A flat patch of β-strand offers a binder few deep holes to fill. The target here, a cupin domain-containing protein from an unclassified Thiohalobacter, presents such a patch. Its strand residues Gly45, Val47 and Ala69 are small or greasy, while Arg49, Arg93 and His95 add charge and polarity around them. A binder has to cover the greasy part and still give the arginines suitable partners.

The starting design is an 81-residue helical minibinder. Its Val49, Met53, Leu61 and Val68 lie against the strands, while Asp56, Glu58 and Glu62 pair with the target's arginines. Each mutant below is built on the working design, which changes only when a mutant improves on it.

Every structure and every effect on binding described here is computed; none has been measured.

Target sequence: MRHVPAGSTRRQPVSHDPGLLKSVWLGAGEVAGLTQLARTRLPAGTVTRAHAHTDMTELFILLEGRLQACIDGRELTLAAGDCLVVAPGESHRLHNPGPGEADLIHFGLAPSTPGTRADPGL

Starting design: SEEKERAKKELERLLDGLVRAMRAYERSSDPKVRERAARAFKRYNSRIVKLLMKYDVEEQLERYQELVREPVFQEVNRAAN

Here is the predicted structure of the unmutated complex.
């Protein structure tokens, strides 16, 4: 059992991006197959750099605010409580239209092996 | 690509307009002037974001993010919405 209290993960300054607050709950590999588990607050107006990960599925959970995303040219808007799943190789860019911060939890998982046996419970 | 180069040129024009709107808002205490500046800001910002979300244009993205970090950006954006 592992408990990471919210207060223990309060952001630390990112030395090269003072406008971005990131709190790392779990580092890469602390849980098998999990990359970094982090909480990030995006200031209003923020547009992230587009990137793609060939070696992971990336998940974003919006806790508060609004978030716009462009995934391989497809646009969508997230409301608080929504989860966005980005497949390996999909390019993604995020934007916070504001007016407040977008508060999100995000992490990556190693891709599932295709053909893994489905749960026979049907 | 030529489409990406056209986007860069348009972004530079829009970013200049965004800066003009931000400075107009910042320099005036007149509510009507500030309201007009905020409306212009909203139009420029919306078009800028649309292009930045579509094209990978690192220099223009960085210029925009520098503007986002200015306190007046947050003030004008809040006033516009």
């Amino acid at each position: 059992m592992r408990h990471v209290p919210a207060g223990s993960t309060r952001r630390q300054p990112v030395s090269h991006d003072p406008g971005l607050l990131k709190s790392v709950w779990l580092g890469a590999g602390e849980v098998a197959g999990l990359t970094q588990l982090a909480r990030t607050r995006l200031p209003a107006g923020t547009v992230t750099r587009a990137h793609a990960h060939t070696d992971m599925t990336e998940l974003f959970i919006l806790l508060e605010g609004r978030l716009q995303a462009c995934i391989d040219g497809r646009e969508l808007t997230l409301a608080a409580g929504d989860c966005l799943v980005v497949a390996p190789g999909e390019s993604h860019r995020l934007h916070n239209p504001g007016p407040g911060e977008a508060d999100l939890i995000h992490f990556g998982l190693a891709p599932s092996t295709p053909g893994t046996r489905a749960d026979p419970g049907l | 690509s030529e489409e990406k180069e056209r986007a860069k040129k348009e972004l530079e024009r829009l970013l200049d307009g965004l800066v003009r709107a931000m400075r107009a808002y910042e320099r005036s205490s007149d509510p009507k002037v500030r309201e007009r500046a905020a409306r212009a800001f909203k139009r420029y910002n919306s078009r800028i974001v649309k292009l930045l979300m579509k094209y990978d244009v690192e220099e223009q993205l960085e210029r925009y993010q520098e503007l986002v970090r200015e306190p007046v950006f947050q003030e004008v954006n809040r006033a516009a919405n």

## V49Q

Val49 sits in helix 2 of the binder and packs against the target's His95. The mutation swaps its compact, greasy side chain for a longer, polar amide.

V49Q is computed to be strongly unfavorable, so valine stays. The model doesn't place Gln49 with any confidence, which leaves no new contacts to read. A likely reason is that a polar group is a poor replacement for a greasy one here.

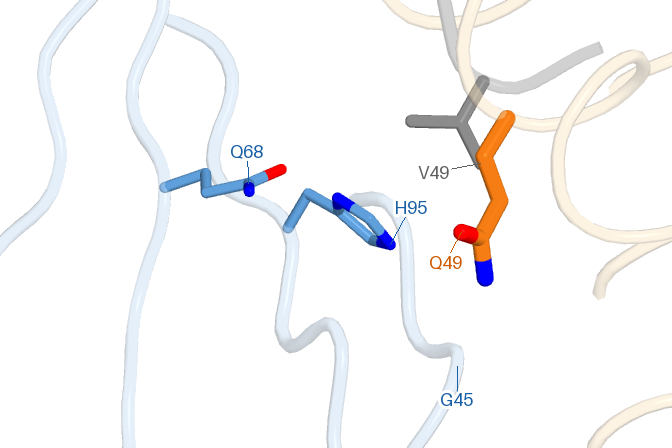
Close-up of V49Q, with the old side chain in gray, the new one in orange and the target's Gly45, Gln68 and His95 in blue. These views use one predicted model apiece and draw its polar contacts as dashes; the text goes by what most predictions agree on, which may be fewer bonds.

## E12D/E58D

Two acids are shortened together. Glu12, in helix 1, has no steady contact with the target. Glu58, in helix 3, packs along the target's Arg49 and forms a salt bridge with it.

The pair is computed to be favorable, and both mutations join the working design. Asp58 keeps the salt bridge but loses the packing, while the backbone of the binder's Tyr55 gains a hydrogen bond to Arg93. Since the mutations arrive together, neither can be given the credit.

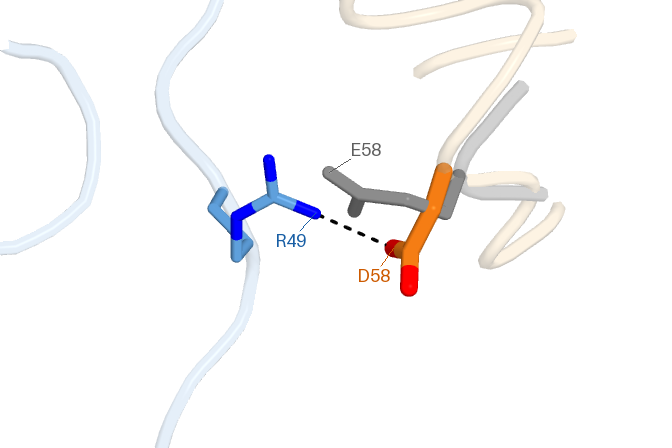
Close-up of E58D beside the target's Arg49.

## Y55K

Tyr55 lies in the loop between helices 2 and 3. Its contact with the target's Arg93 comes from its backbone, so the mutation to lysine changes a side chain that isn't making the bond.

The predicted effect is neutral, and tyrosine stays. Lys55 keeps the same backbone hydrogen bond, and the binder's Met53 now also packs on Leu94. The result fits a position where the backbone matters more than the side chain.

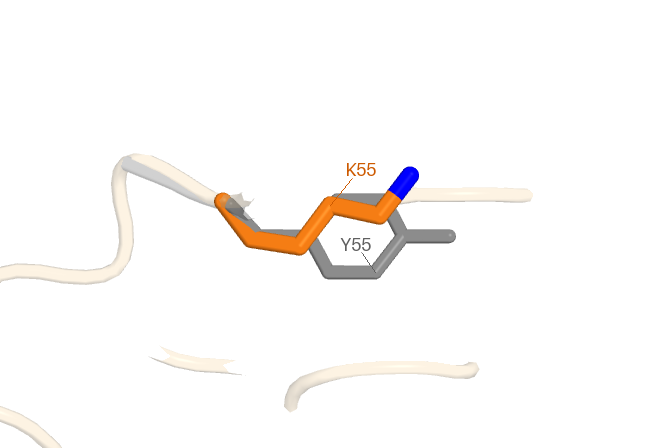
Close-up of Y55K, where no target residue is close enough to be drawn.

## E62D

Glu62 is in helix 3. It pairs with the target's Arg49 in the starting design, but in the current working design it has no steady contact. The mutation keeps the negative charge on a shorter side chain.

This mutant is computed to be favorable, and Asp62 is carried forward. Yet aspartate shows no steady contact either, so the contacts don't explain the gain.

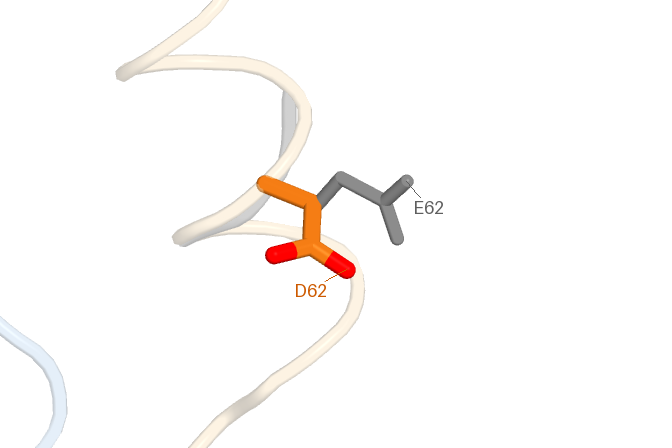
Close-up of E62D, where no target residue is close enough to be drawn.

## L52M

Leu52, in helix 2, touches the target through a backbone hydrogen bond to Arg93. Methionine is also greasy, but longer and more flexible.

The swap is computed to be strongly unfavorable, and leucine stays. On paper Met52 looks good: it keeps the backbone bond and adds packing on the target's Val47. The only loss listed is the packing of the binder's Gln65 on Thr46, which hardly accounts for so large a drop. The cause remains unclear.

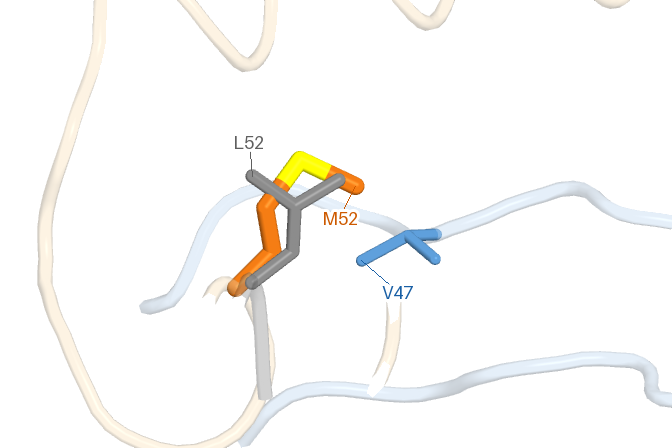
Close-up of L52M beside the target's Val47.

## L61M

Leu61, in helix 3, packs on the target's Val47 and Arg49, covering a greasy residue and the side of a charged one. Here too, leucine becomes methionine.

L61M is computed to be unfavorable, so the working design is unchanged. Met61 touches the same two residues, and Met53 gains contacts with Cys70, Arg93 and Leu94. Elsewhere, though, Gln65 no longer packs on Thr46 and Val47, and Arg69 leaves Gly19. Those losses may outweigh the gains.

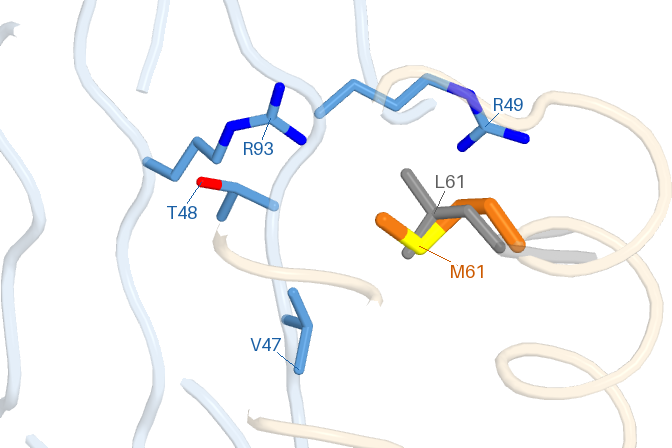
Close-up of L61M with the target's Val47, Thr48, Arg49 and Arg93.

## L61D

At the same position, leucine now becomes aspartate. The mutation gives up the greasy contact with the target's Val47 but places a negative charge near Arg49, a possible partner.

The computed effect is strongly unfavorable, and Leu61 remains. Asp61 has no reliably modelled position, so no salt bridge can be claimed for it. The probable cost is a charged group where a greasy one had covered Val47.

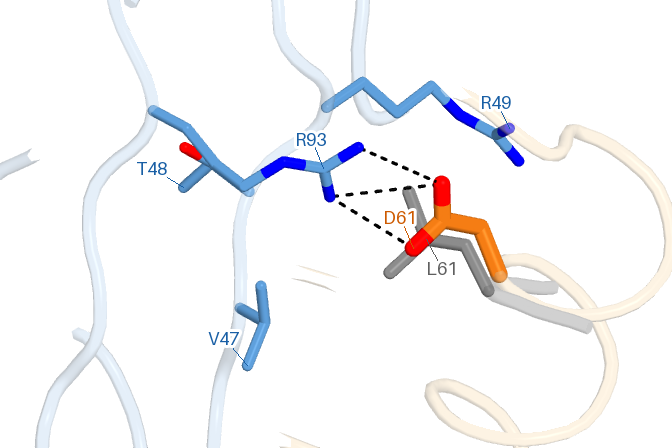
Close-up of L61D with the target's Val47, Thr48, Arg49 and Arg93.

## M53L

Met53, in helix 2, reaches across the target's Ala69, Arg93 and His95. Leucine is similarly greasy but shorter and branched.

This change is computed to be strongly unfavorable, and methionine stays. Leu53 still packs on Arg93 and His95 and gains a backbone hydrogen bond to Arg93, but it loses Ala69. Nearby, Val49 no longer packs on Val47, nor Arg69 on Gly19. Leucine's shorter reach may be part of the reason.

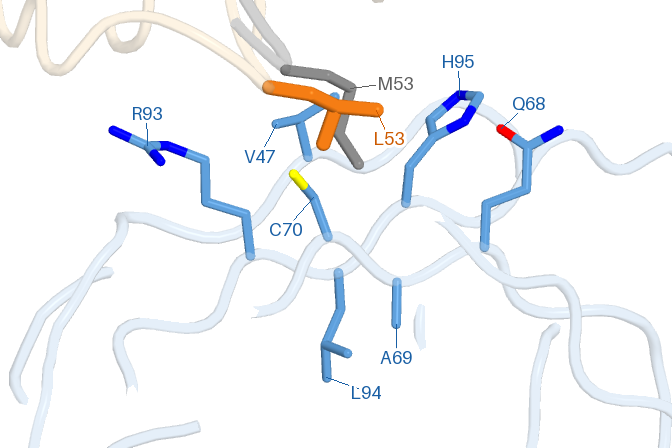
Close-up of M53L with the target's Val47, Gln68, Ala69, Cys70, Arg93, Leu94 and His95.

## V49K

Val49 comes up again, now packing on both Val47 and His95 of the target. Lysine is longer and carries a positive charge.

V49K is computed to be strongly unfavorable, and valine is kept. As with glutamine, the new side chain can't be placed confidently. Both replacements are long and polar, which suggests that this spot calls for something compact and greasy.

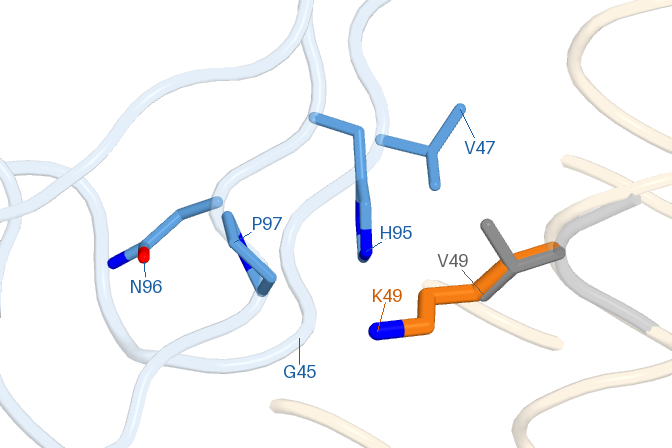
Close-up of V49K, laid onto the earlier design's pose, with the target's Gly45, Val47, His95, Asn96 and Pro97.

## N77L

Asn77, in helix 4, only grazes the target's Ala44 at the edge of the interface. The mutation replaces its polar amide with a greasy side chain of similar size.

N77L is computed to be favorable, and Leu77 enters the working design. It now packs properly on Ala44. The likely reason is simple: leucine suits a small, nonpolar neighbor better than asparagine does.

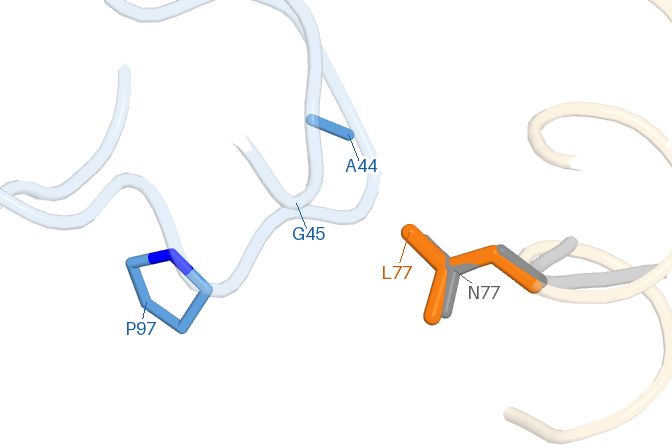
Close-up of N77L with the target's Ala44, Gly45 and Pro97.

## Y64F

Tyr64, in helix 3, packs on the target's Gly45 and Val47, and its side chain hydrogen-bonds to the backbone of Gly45. Phenylalanine keeps the aromatic ring but drops the hydroxyl.

The mutant is computed to be neutral, so tyrosine stays. Phe64 still packs on Val47 but loses both contacts with Gly45. Meanwhile Met53 gains a backbone hydrogen bond to Arg93 and packing on Leu94, which may offset the loss.

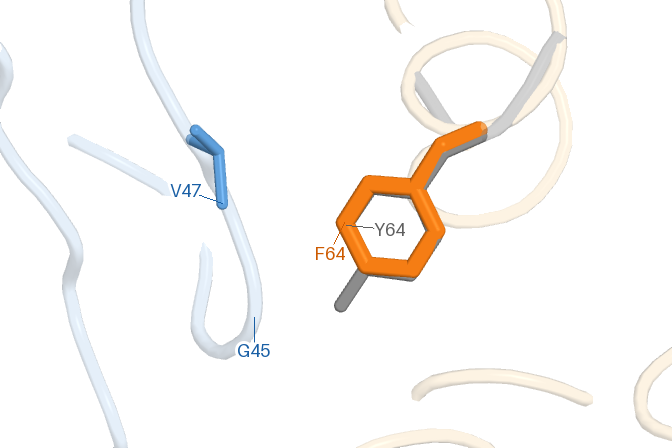
Close-up of Y64F with the target's Gly45 and Val47.

## N45Q

The binder's Asn45 is in helix 2, with no steady contact to the target. Glutamine carries the same amide on a longer side chain.

N45Q is computed to be favorable and is carried forward. Gln45 lightly touches the target's Gly45 and His95, and Met53 picks up a backbone hydrogen bond to Arg93 and packing on Leu94. The extra length probably helps the amide reach the surface.

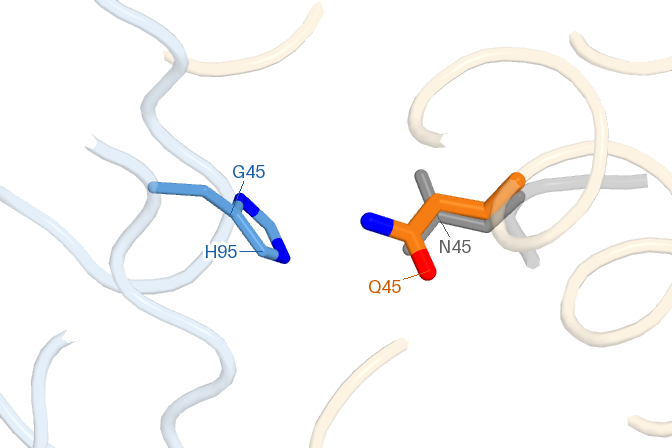
Close-up of N45Q with the target's Gly45 and His95.

## L61W/Q74F

Two positions change at once. Leu61 packs on the target's Val47 and Arg49; Gln74, in helix 4, uses its side chain to hydrogen-bond to the backbone of Ala44. Both become large aromatics.

Together they are computed to be unfavorable, and neither is kept. Trp61 packs on Asp17 and Arg49 and hydrogen-bonds to the backbone of Val47, but no longer packs on that residue. Phe74 loses its hydrogen bond and merely skims Ala44 and Pro99. The two effects can't be separated.

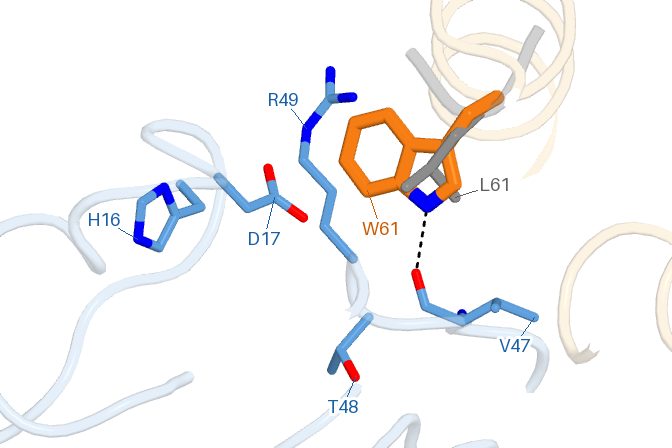
Close-up of L61W with the target's His16, Asp17, Val47, Thr48 and Arg49.

## D58N

Asp58, in helix 3, forms a salt bridge with the target's Arg49. Asparagine is nearly the same size but has no charge.

The computed effect is neutral, and aspartate stays. Asn58 trades the salt bridge for packing on Arg49, which may be enough to compensate. The charge pair looks reasonable here, but not essential.

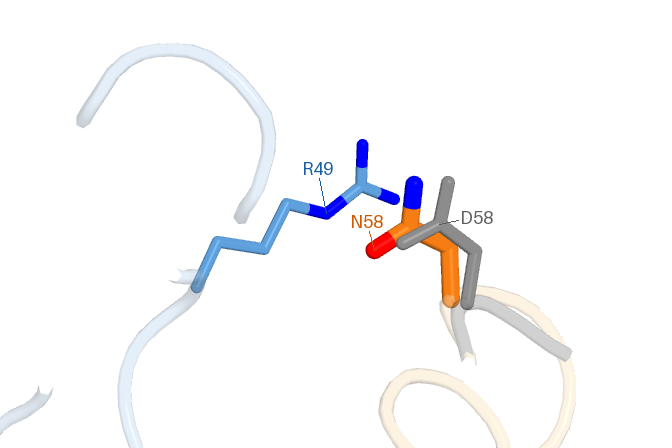
Close-up of D58N beside the target's Arg49.

## K54E

Lys54, near the end of helix 2, lightly touches the target's Arg93, a pairing of like charges. Glutamate reverses the binder's charge.

K54E is computed to be neutral, and lysine stays. Glu54 makes no steady contact, so the expected attraction to Arg93 doesn't show up, and Met53 loses its backbone hydrogen bond to that arginine. Relief from like-charge repulsion may be balanced by that loss.

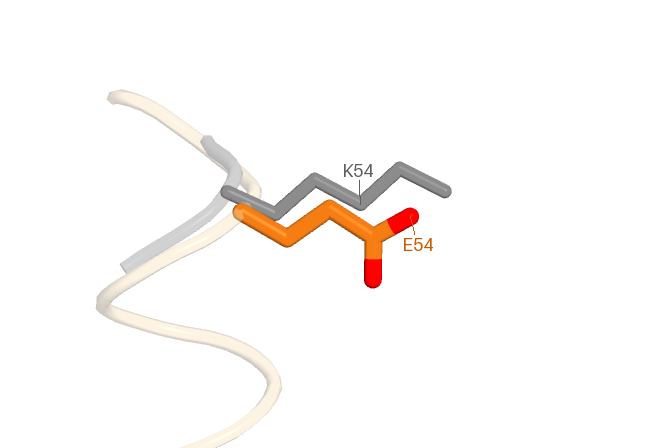
Close-up of K54E, where no target residue is close enough to be drawn.

## Y55V

Tyr55 returns, still bonded to the target's Arg93 through its backbone. Valine is much smaller and has no ring.

Again the computed effect is neutral, and the working design keeps tyrosine. Val55 preserves the backbone hydrogen bond, just as lysine did, which supports the idea that the side chain matters little here.

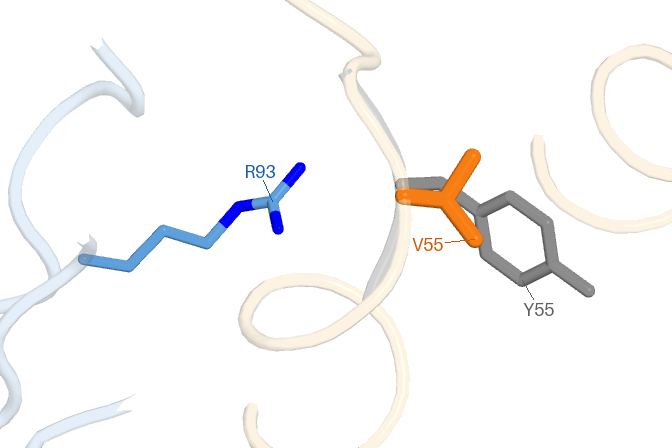
Close-up of Y55V beside the target's Arg93.

## R69Y

Arg69, in helix 3, packs on the target's Gly19, in a loop at the rim of the site. Tyrosine replaces a long, charged side chain with an aromatic one.

R69Y is computed to be neutral, and arginine stays. Tyr69 packs on Gly19 and also Leu20, but Met53 loses its backbone hydrogen bond to Arg93 and its packing on Leu94. The gain at the rim may be cancelled by the loss nearer the center.

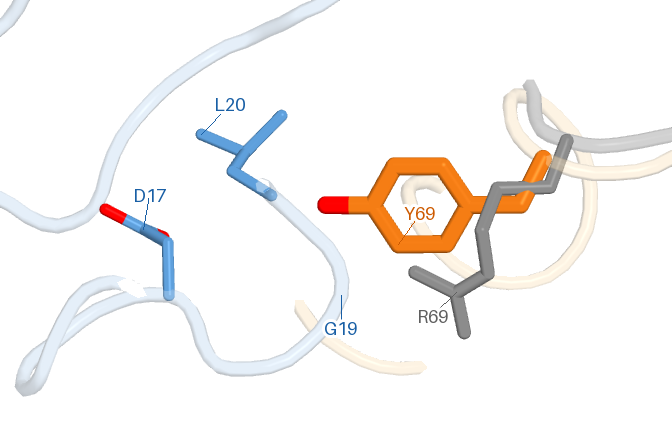
Close-up of R69Y with the target's Asp17, Gly19 and Leu20.

## The final design

The best design carries E12D, N45Q, E58D, E62D and N77L, and is computed to be strongly favorable relative to the start.

Final design: SEEKERAKKELDRLLDGLVRAMRAYERSSDPKVRERAARAFKRYQSRIVKLLMKYDVDEQLDRYQELVREPVFQEVLRAAN

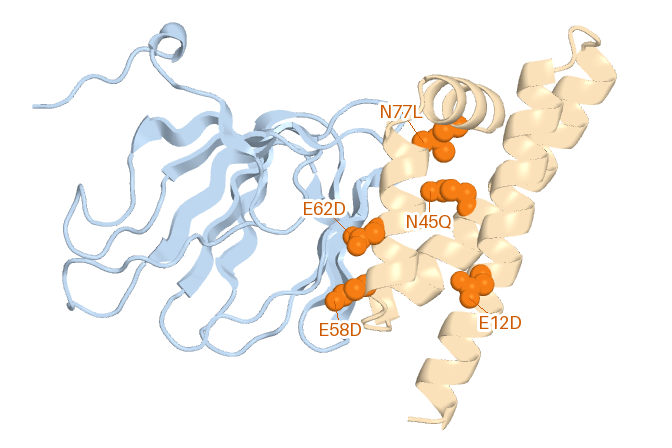
The whole final complex, with the target in pale blue, the binder in pale orange and the side chains that differ from the start as orange spheres.

## What this target wants from a binder

The predictions favor a greasy center with fitted shapes. Position 49 should stay a compact, nonpolar valine, since glutamine and lysine both fare badly. Position 53 favors methionine over leucine, while 52 and 61 favor leucine over methionine. At 61, aspartate is worse still; tryptophan is doubtful, having been tried only alongside Q74F. Greasiness alone isn't enough, then: even similar nonpolar side chains aren't interchangeable.

Around that center, acids suit the target's arginines. Aspartate is favored over glutamate at 62, though the contacts don't show why. At 58 it arrived with E12D, so its own benefit is uncertain, and asparagine does equally well. Asp56 pairs with Arg93 but was never varied.

At the edges, the predictions favor leucine at 77, against Ala44, and glutamine at 45, where extra length helps. Positions 54, 55, 64 and 69 tolerate the changes tried, leaving room to adjust other properties. What to avoid above all is polar or charged side chains at 49, a charge at 61, and the assumption that an added contact means a better binder.